# Reshaping a minibinder against a Chloroflexota C_GCAxxG_C_C family protein

A lone tyrosine on a loop marked this site on the target, a C_GCAxxG_C_C family protein from Chloroflexota. Nearby, a helix presented leucine, valine and glutamine side chains to an 84-residue minibinder.

Target sequence: MNSDPSIRARELFETTGFYCAESVLLAVAEHLNIHSELIPRIASGFCSGMARTGGMCGAVSGGIMAIGLAMGRNAPTDDLDPCYQAVRAFLNRFSAQYQALSCLELTGVHLGTLEGQVAFQAKGQIKLCADYVGNATRLVVEIIGDKIR

Starting binder sequence: PSEESEEEEEEIQREKERIVEQIREMAEKAKEQGLAAVKMAIDLLRSIKEMLEEEEIDEELLKELKEIIEEFIKELKEEEKKLQ

Predicted structure:
Amino acid sequence: MNSDPSIRARELFETTGFYCAESVLLAVAEHLNIHSELIPRIASGFCSGMARTGGMCGAVSGGIMAIGLAMGRNAPTDDLDPCYQAVRAFLNRFSAQYQALSCLELTGVHLGTLEGQVAFQAKGQIKLCADYVGNATRLVVEIIGDKIR
Amino acid sequence: PSEESEEEEEEIQREKERIVEQIREMAEKAKEQGLAAVKMAIDLLRSIKEMLEEEEIDEELLKELKEIIEEFIKELKEEEKKLQ
Repeated sequence: MNSDPSIRARELFETTGFYCAESVLLAVAEHLNIHSELIPRIASGFCSGMARTGGMCGAVSGGIMAIGLAMGRNAPTDDLDPCYQAVRAFLNRFSAQYQALSCLELTGVHLGTLEGQVAFQAKGQIKLCADYVGNATRLVVEIIGDKIR
Repeated sequence: PSEESEEEEEEIQREKERIVEQIREMAEKAKEQGLAAVKMAIDLLRSIKEMLEEEEIDEELLKELKEIIEEFIKELKEEEKKLQ
């Protein structure tokens, strides 16, 4: 198995048919040796900018879910601040690199329309989305490694 | 029968042809860009088919468009197999 989660996330996205949020979540889960029949299933609705509505990039929402795997809570009395700090760091670093967090802003197209899908393919945007997936995964792993050590 | 009726039929045929050409362009570009693009194009075509069922369009036209879309899906699935 490839030990680099960023490369694994790109591989899942480019070769297996998983989309952006699914690929990030699954790659991080594999890295953490976390296995569940709910993974990547819970991420599916976040893919394609939240089901092609132009919403949050799936690489970003997948990254947030993946941070939750490592640092989330199961009781309302557990401390939430470490998870929030990690999410804020992730979002700040992603947006500093790409200047946007939504699928529509990052791609310039609305995937819920035929015209948007035609433009997406014509621009070769899938390769840039693979970069978002890989880089989001790398950021998550760096951030959770700093926090859970 | 009137000029307005013939004009409406011609416009419907032009819109059908426009939709089909957009789908063809998407499918061809997807094949150039690899497996992920092909899988995404298949999923979008299925979504378009469902959206057309929600439109109040002629049943014969709807059936024709769905058949054309299924042909593109089959073509993309053949490409998917080659890329895997």

All structures and outcomes were computed, with each effect drawn from comparing predictions rather than measurements.

On binder helix 1, R18 formed a salt bridge with target E115, while I19, Q22, M26 and K29 lay against target L114, V118, Q121 and A122, respectively. Helix 2 stretched from target E14 past the tyrosine, Y19, to L114. Each candidate was built on and compared with the baseline, the best design so far.

## K29->G/L44->Q

Binder K29 rested on target A122, and L44, in helix 2, on target Q117. K29->G/L44->Q greatly strengthened predicted binding and became the baseline.

G29 made no steady contact, but Q44 hydrogen-bonded to target Q121 and the Q117 backbone. An amide probably suited this polar patch better than leucine, although neither replacement was tested alone.

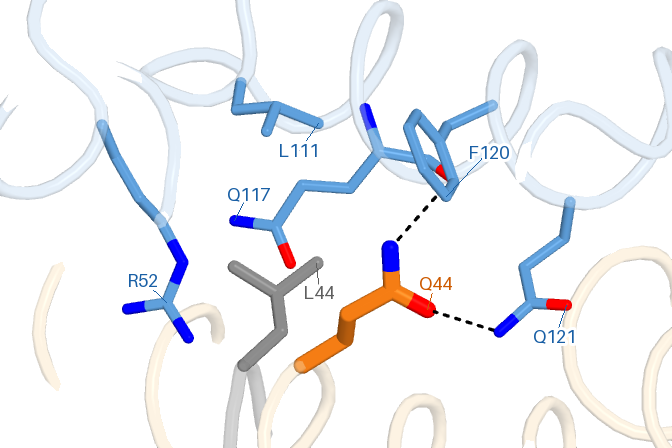
L44->Q near target Q117, F120 and Q121, with the old side chain gray, the new one orange and target residues blue. The close-ups each come from a single predicted structure, whose polar contacts are dashed; the discussion ignores those that don't recur across predictions.

## A36->M/S47->F

In binder helix 2, A36 touched target E14 and I126, and S47 hydrogen-bonded to target R52 and Q117. When A36->M/S47->F was applied, binding was expected to weaken, so the baseline stayed.

M36 reached target F13, E14 and Y19, and F47 met target R52 and G112. This packing apparently could not repay the hydrogen bonds lost from the serine, from binder A37 to target Q121, and from Q44 to the target backbone.

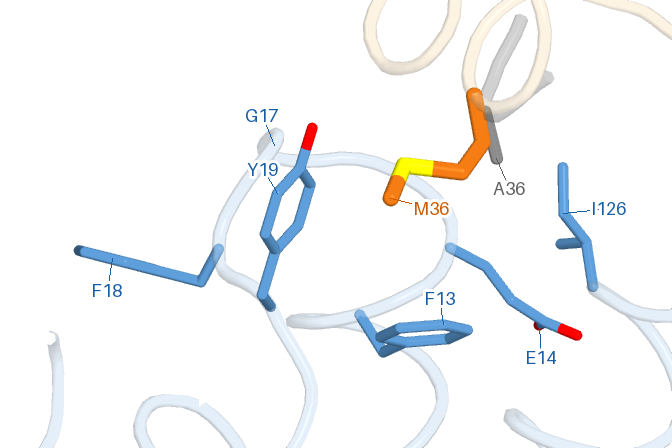
A36->M beside target F13, E14, Y19 and I126.

## D43->F/M51->H

Binder D43 lay against target Y19 and hydrogen-bonded to it, while M51, farther along helix 2, touched target T113. With D43->F/M51->H, the binder was predicted to grip far worse, and the pair was dropped.

No reliable arrangement of the complex emerged. Phenylalanine lacks the carboxylate that can pair with a tyrosine hydroxyl, a plausible cause, but H51 may have contributed.

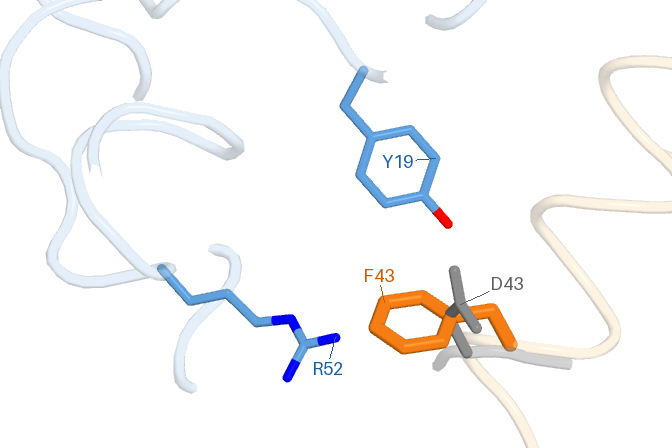
D43->F beside target Y19 and R52.

## A36->N/D43->V

Binder A36 sat against target E14 and I126, and D43 was bonded to target Y19. Upon A36->N/D43->V, the modelled complex formed far less readily, and the baseline stood.

N36 and binder K39 gained hydrogen bonds to the target backbone at E14 and T15, respectively. V43 still touched target Y19 but could not bond to it, while binder M40 left target F120 and Q44 lost its bond to the target backbone. Merely covering the tyrosine seemed insufficient.

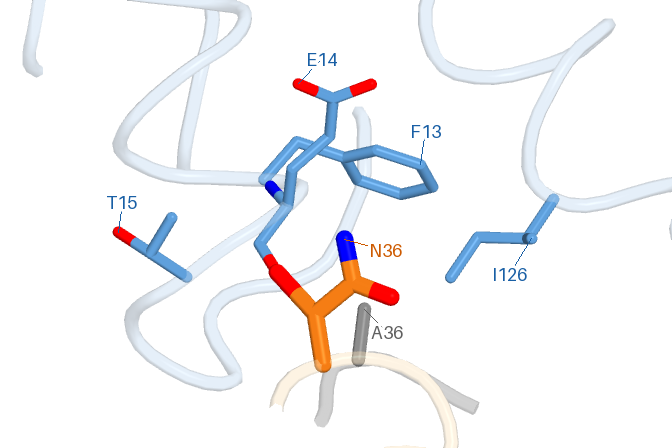
A36->N near target F13, E14, T15 and I126.

## A37->L/I48->V

In helix 2, binder A37 made a backbone hydrogen bond to target Q121, and I48 leaned on target L114. A37->L/I48->V sharply weakened computed binding and was discarded.

V48 still reached target L114. L37 touched target I126 but lost the backbone bond, and binder Q33, A36 and K39 also shed contacts, suggesting that leucine's bulk displaced this end of the helix.

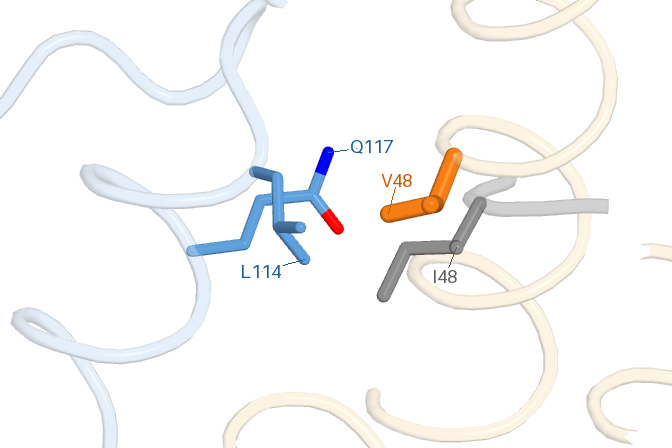
I48->V beside target L114 and Q117.

## M26->V/M51->Q

Binder M26 spanned target Q117, V118 and Q121, and M51 met target T113. When M26->V/M51->Q was applied, the association was predicted to weaken, and neither replacement was kept.

Q51 bonded to the backbone of target G112, but V26 fell short of target Q121. Binder A37 and Q44 lost their backbone-mediated bonds, so the long methionine may have helped seat that patch.

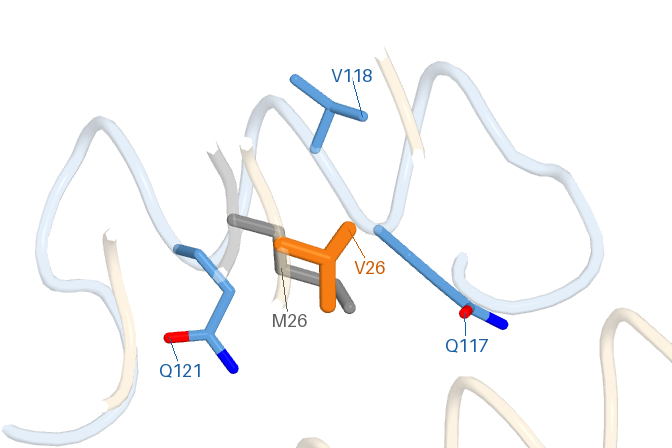
M26->V facing target Q117, V118 and Q121.

## D43->W/S47->Q

Binder D43 hydrogen-bonded to target Y19, and S47 to target R52 and Q117. With D43->W/S47->Q, the predicted grip was far worse, leaving the baseline in place.

The binder could not be placed with confidence. Tryptophan probably both removed the tyrosine's partner and crowded the site, though the glutamine's share was unknown.

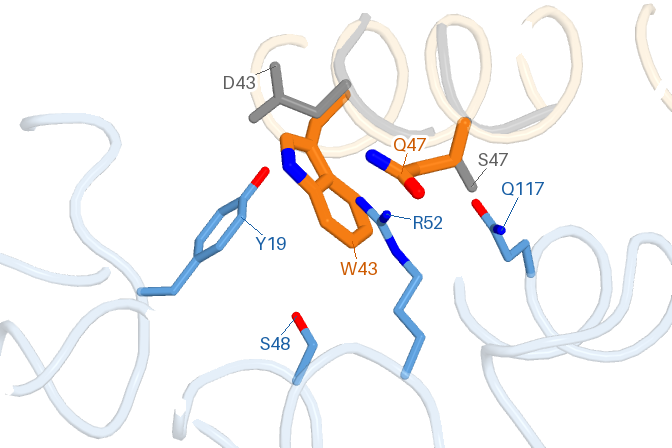
D43->W/S47->Q laid onto the baseline pose, near target Y19, R52 and Q117.

## I23->G/S47->W

Binder I23, in helix 1, grazed target L114, while S47 bonded to target R52 and Q117. Upon I23->G/S47->W, the complex was predicted to form less readily, and the candidate was set aside.

G23 had no lasting contact. Like phenylalanine before it, W47 lay on target R52 and G112, and binder Q44 again lost its bond to the target backbone. A large ring may have shifted helix 2, and glycine may have loosened helix 1.

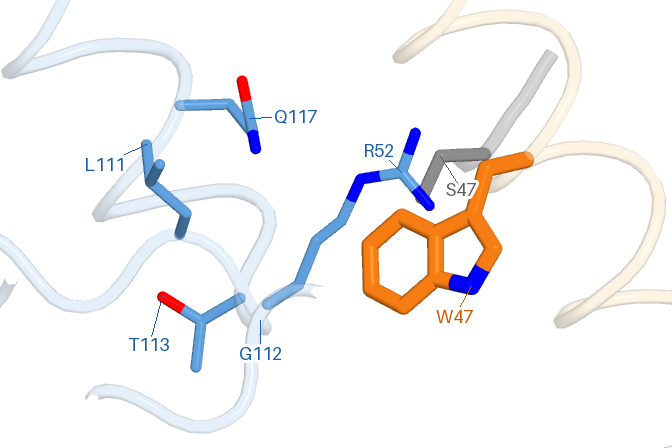
S47->W near target R52, G112 and Q117.

## E25->D/A41->E

Binder E25, in helix 1, brushed target V118, and A41, in helix 2, just reached target Q121. E25->D/A41->E weakened predicted binding and was not retained.

D25 lost touch with the target, and E41 remained marginal. Binder A37 and Q44 both lost their bonds to target Q121, and Q44 also released the Q117 backbone. A larger, charged neighbour at 41 plausibly disturbed this network.

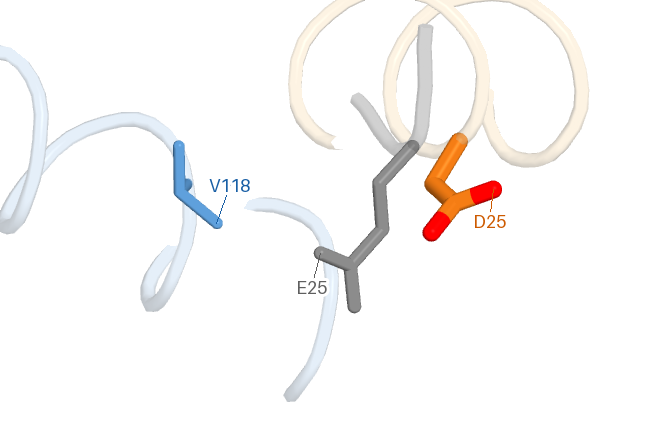
E25->D beside target V118.

## I23->V/A30->G

In binder helix 1, I23 and A30 made only glancing contact with target L114 and Q121, respectively. When I23->V/A30->G was applied, binding was expected to weaken greatly, so the baseline remained.

The complex had no dependable geometry, and such faint original contacts did not explain the result. Both replacements lower helix propensity, so the binder's own fold may have suffered.

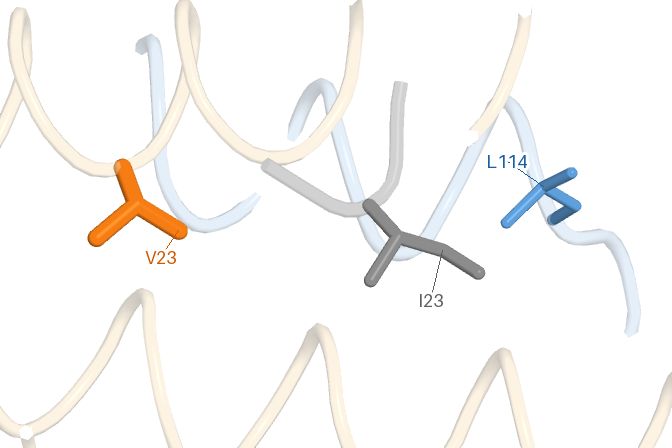
I23->V overlaid on the baseline pose, beside target L114.

## E11->F/M40->F

Binder E11, in helix 1, had no steady partner, whereas M40, in helix 2, nestled among target Y19, F120 and I126. With E11->F/M40->F, the modelled grip was about the same, and the baseline was kept.

F11 stayed out of the interface. F40 preserved methionine's contacts and added target L111, while binder S47 lost its bond to target R52. This hydrophobic pocket seemed to accept a ring without clear benefit.

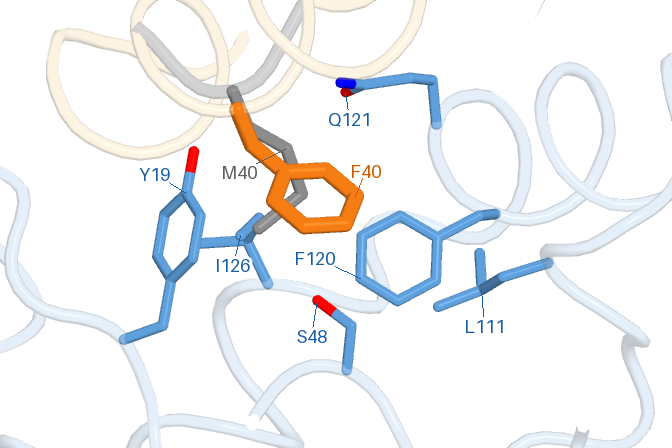
M40->F among target Y19, L111, F120 and I126.

## A36->Q/D43->L

Binder A36 contacted target E14 and I126, and D43 held target Y19 by a hydrogen bond. Upon A36->Q/D43->L, the computed complex formed far less readily, and the pair was rejected.

The binder's placement was uncertain. Leucine roughly matches aspartate in size, which suggested that lost polarity mattered. Every candidate lacking D43 had fared far worse, though each carried another replacement.

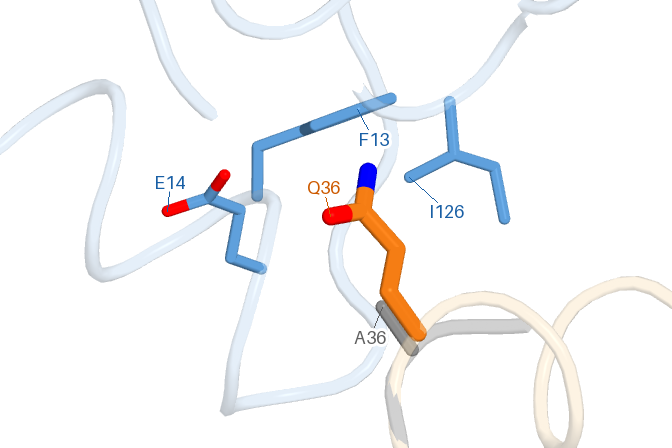
A36->Q laid onto the baseline pose, near target F13, E14 and I126.

## Q22->L/Q33->N

In binder helix 1, Q22 now rested on target L114, and Q33 bonded to the backbone of target Q121. Q22->L/Q33->N greatly strengthened predicted binding, and both joined the baseline.

L22 covered target L114 and V118, while N33 preserved the backbone bond with a shorter side chain. Binder L35 also reached target T15, and Q44 added a bond to target Q117. Leucine likely suited the nonpolar patch, but its effect could not be separated from asparagine's.

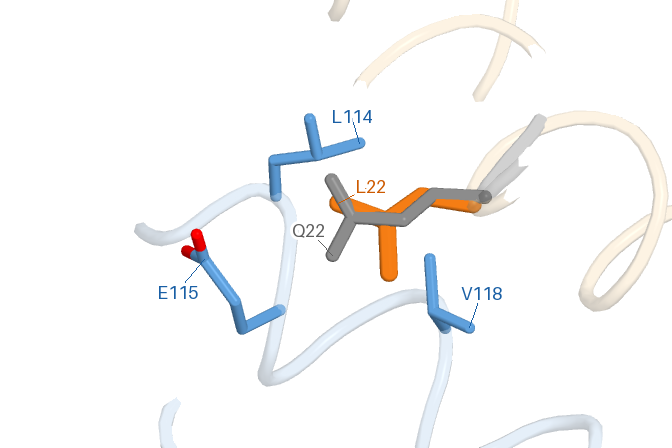
Q22->L facing target L114, E115 and V118.

## A30->N/A37->L

Binder A30 skimmed target Q121, to which A37 made its backbone hydrogen bond. When A30->N/A37->L was applied, the interaction was predicted to weaken severely, and the baseline held.

No trustworthy model of the contacts resulted. Both candidates containing L37 had done far worse, consistent with there being little room beside target Q121.

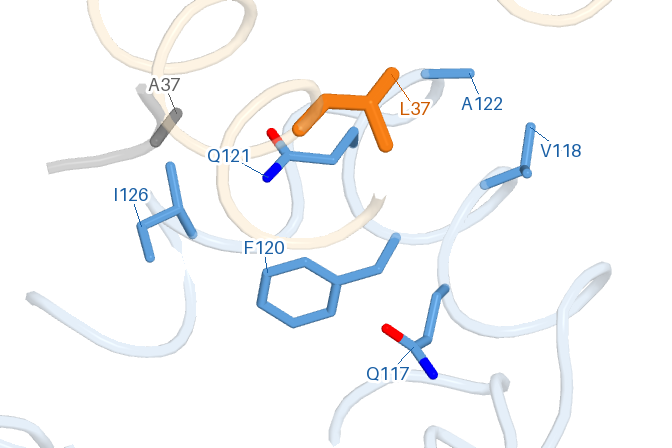
A37->L overlaid on the baseline pose, near target F120, Q121 and I126.

## G29->T/A30->T

Binder G29 and A30, neighbours in helix 1, lightly touched target Q121. With G29->T/A30->T, the binder was expected to grip worse, and neither was adopted.

T29 met target A122, and T30 and N33 gained bonds to target Q121, while Q44 lost its newest bond to target Q117. These contacts did not readily explain the decline. Adjacent beta-branched residues may have strained the helix.

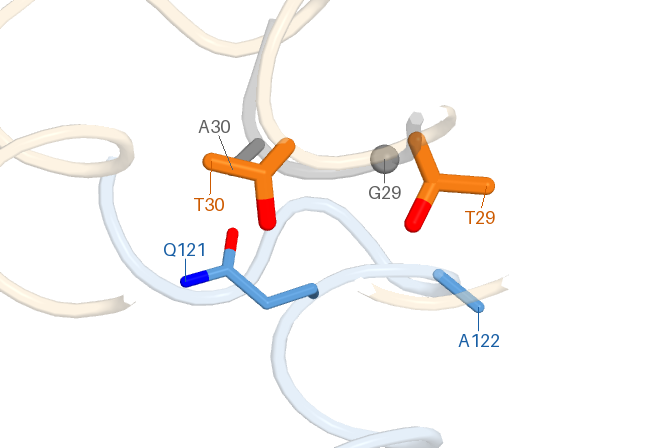
G29->T/A30->T beside target Q121 and A122.

## E25->I/S47->N

In this baseline, binder E25 lay against target V118, and S47 bonded to target R52. Upon E25->I/S47->N, the modelled complex formed more readily, and this candidate became the baseline.

I25 offered target V118 a nonpolar partner. N47 rested on target R52 and bonded to Q117, as binder Q44 gave up its extra bond there. Binder A37 and M51 gained contact with target I126 and T113, respectively. The hydrophobic match, the compact amide or both could have been responsible.

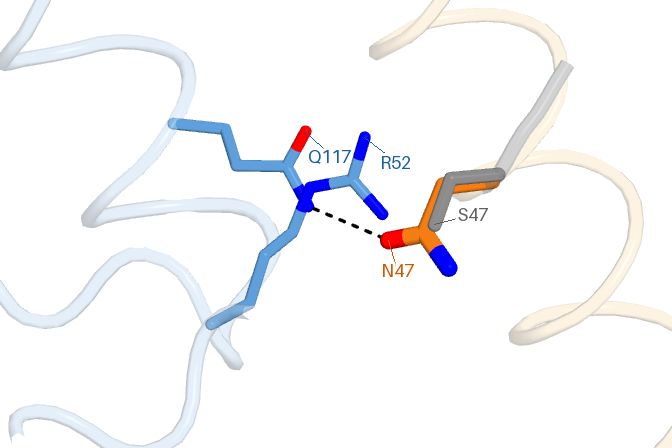
S47->N beside target R52 and Q117.

## G29->K/N33->K

Binder G29 grazed target Q121, and N33 bonded to that residue's backbone. G29->K/N33->K weakened computed binding and was not carried forward.

The restored K29 lay on target Q121 and A122, but K33 only brushed the surface, and binder A36 and A37 lost target I126. The missing backbone bond was a likely cause, though bulk at 29 may also have mattered.

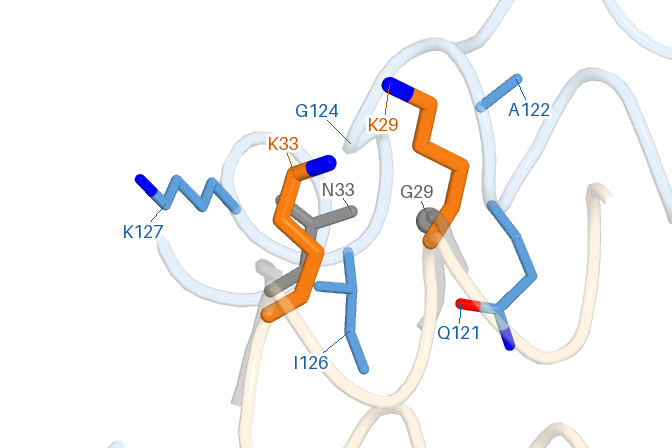
G29->K/N33->K near target Q121, A122, G124 and I126.

## The resulting binder

The best design combined Q22->L/E25->I/K29->G/Q33->N/L44->Q/S47->N and was predicted to bind far better than the start.

Final sequence: PSEESEEEEEEIQREKERIVELIRIMAEGAKENGLAAVKMAIDQLRNIKEMLEEEEIDEELLKELKEIIEEFIKELKEEEKKLQ

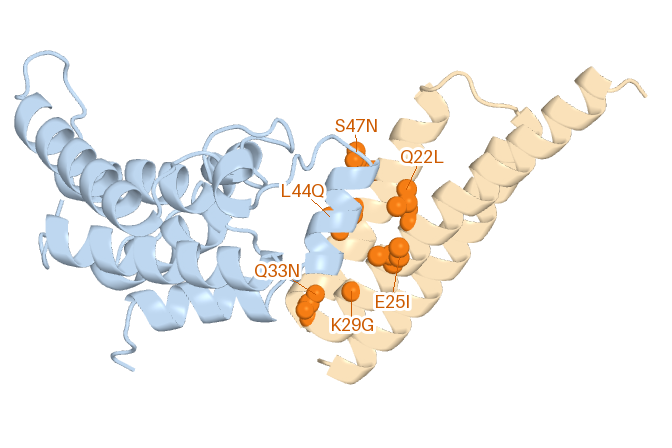
The whole final complex, with the target pale blue, the binder pale orange and side chains that differ from the start as orange spheres.

## What this target wanted from a binder

The predictions favored nonpolar side chains over target L114 and V118, supplied by binder I19, L22, I25, M26 and I48, with R18 pairing with target E115 alongside. The pocket formed by target Y19, F120 and I126 accepted methionine or phenylalanine at binder position 40.

Around target Q117 and Q121, they favored hydrogen-bonding amides at binder positions 33, 44 and 47, and a small A37 whose backbone could approach Q121. Target Y19 appeared to want aspartate at binder position 43.

Because replacements came in pairs, the cautions remained inferences. The predictions disfavored hydrophobic residues at binder position 43, aromatic rings at 47, lysine at 33, larger side chains at 29, 30, 36, 37 and 41, and smaller ones at 23 and 26. Added contact generally did not help when it cost the hydrogen bonds to target Y19, Q117 or Q121.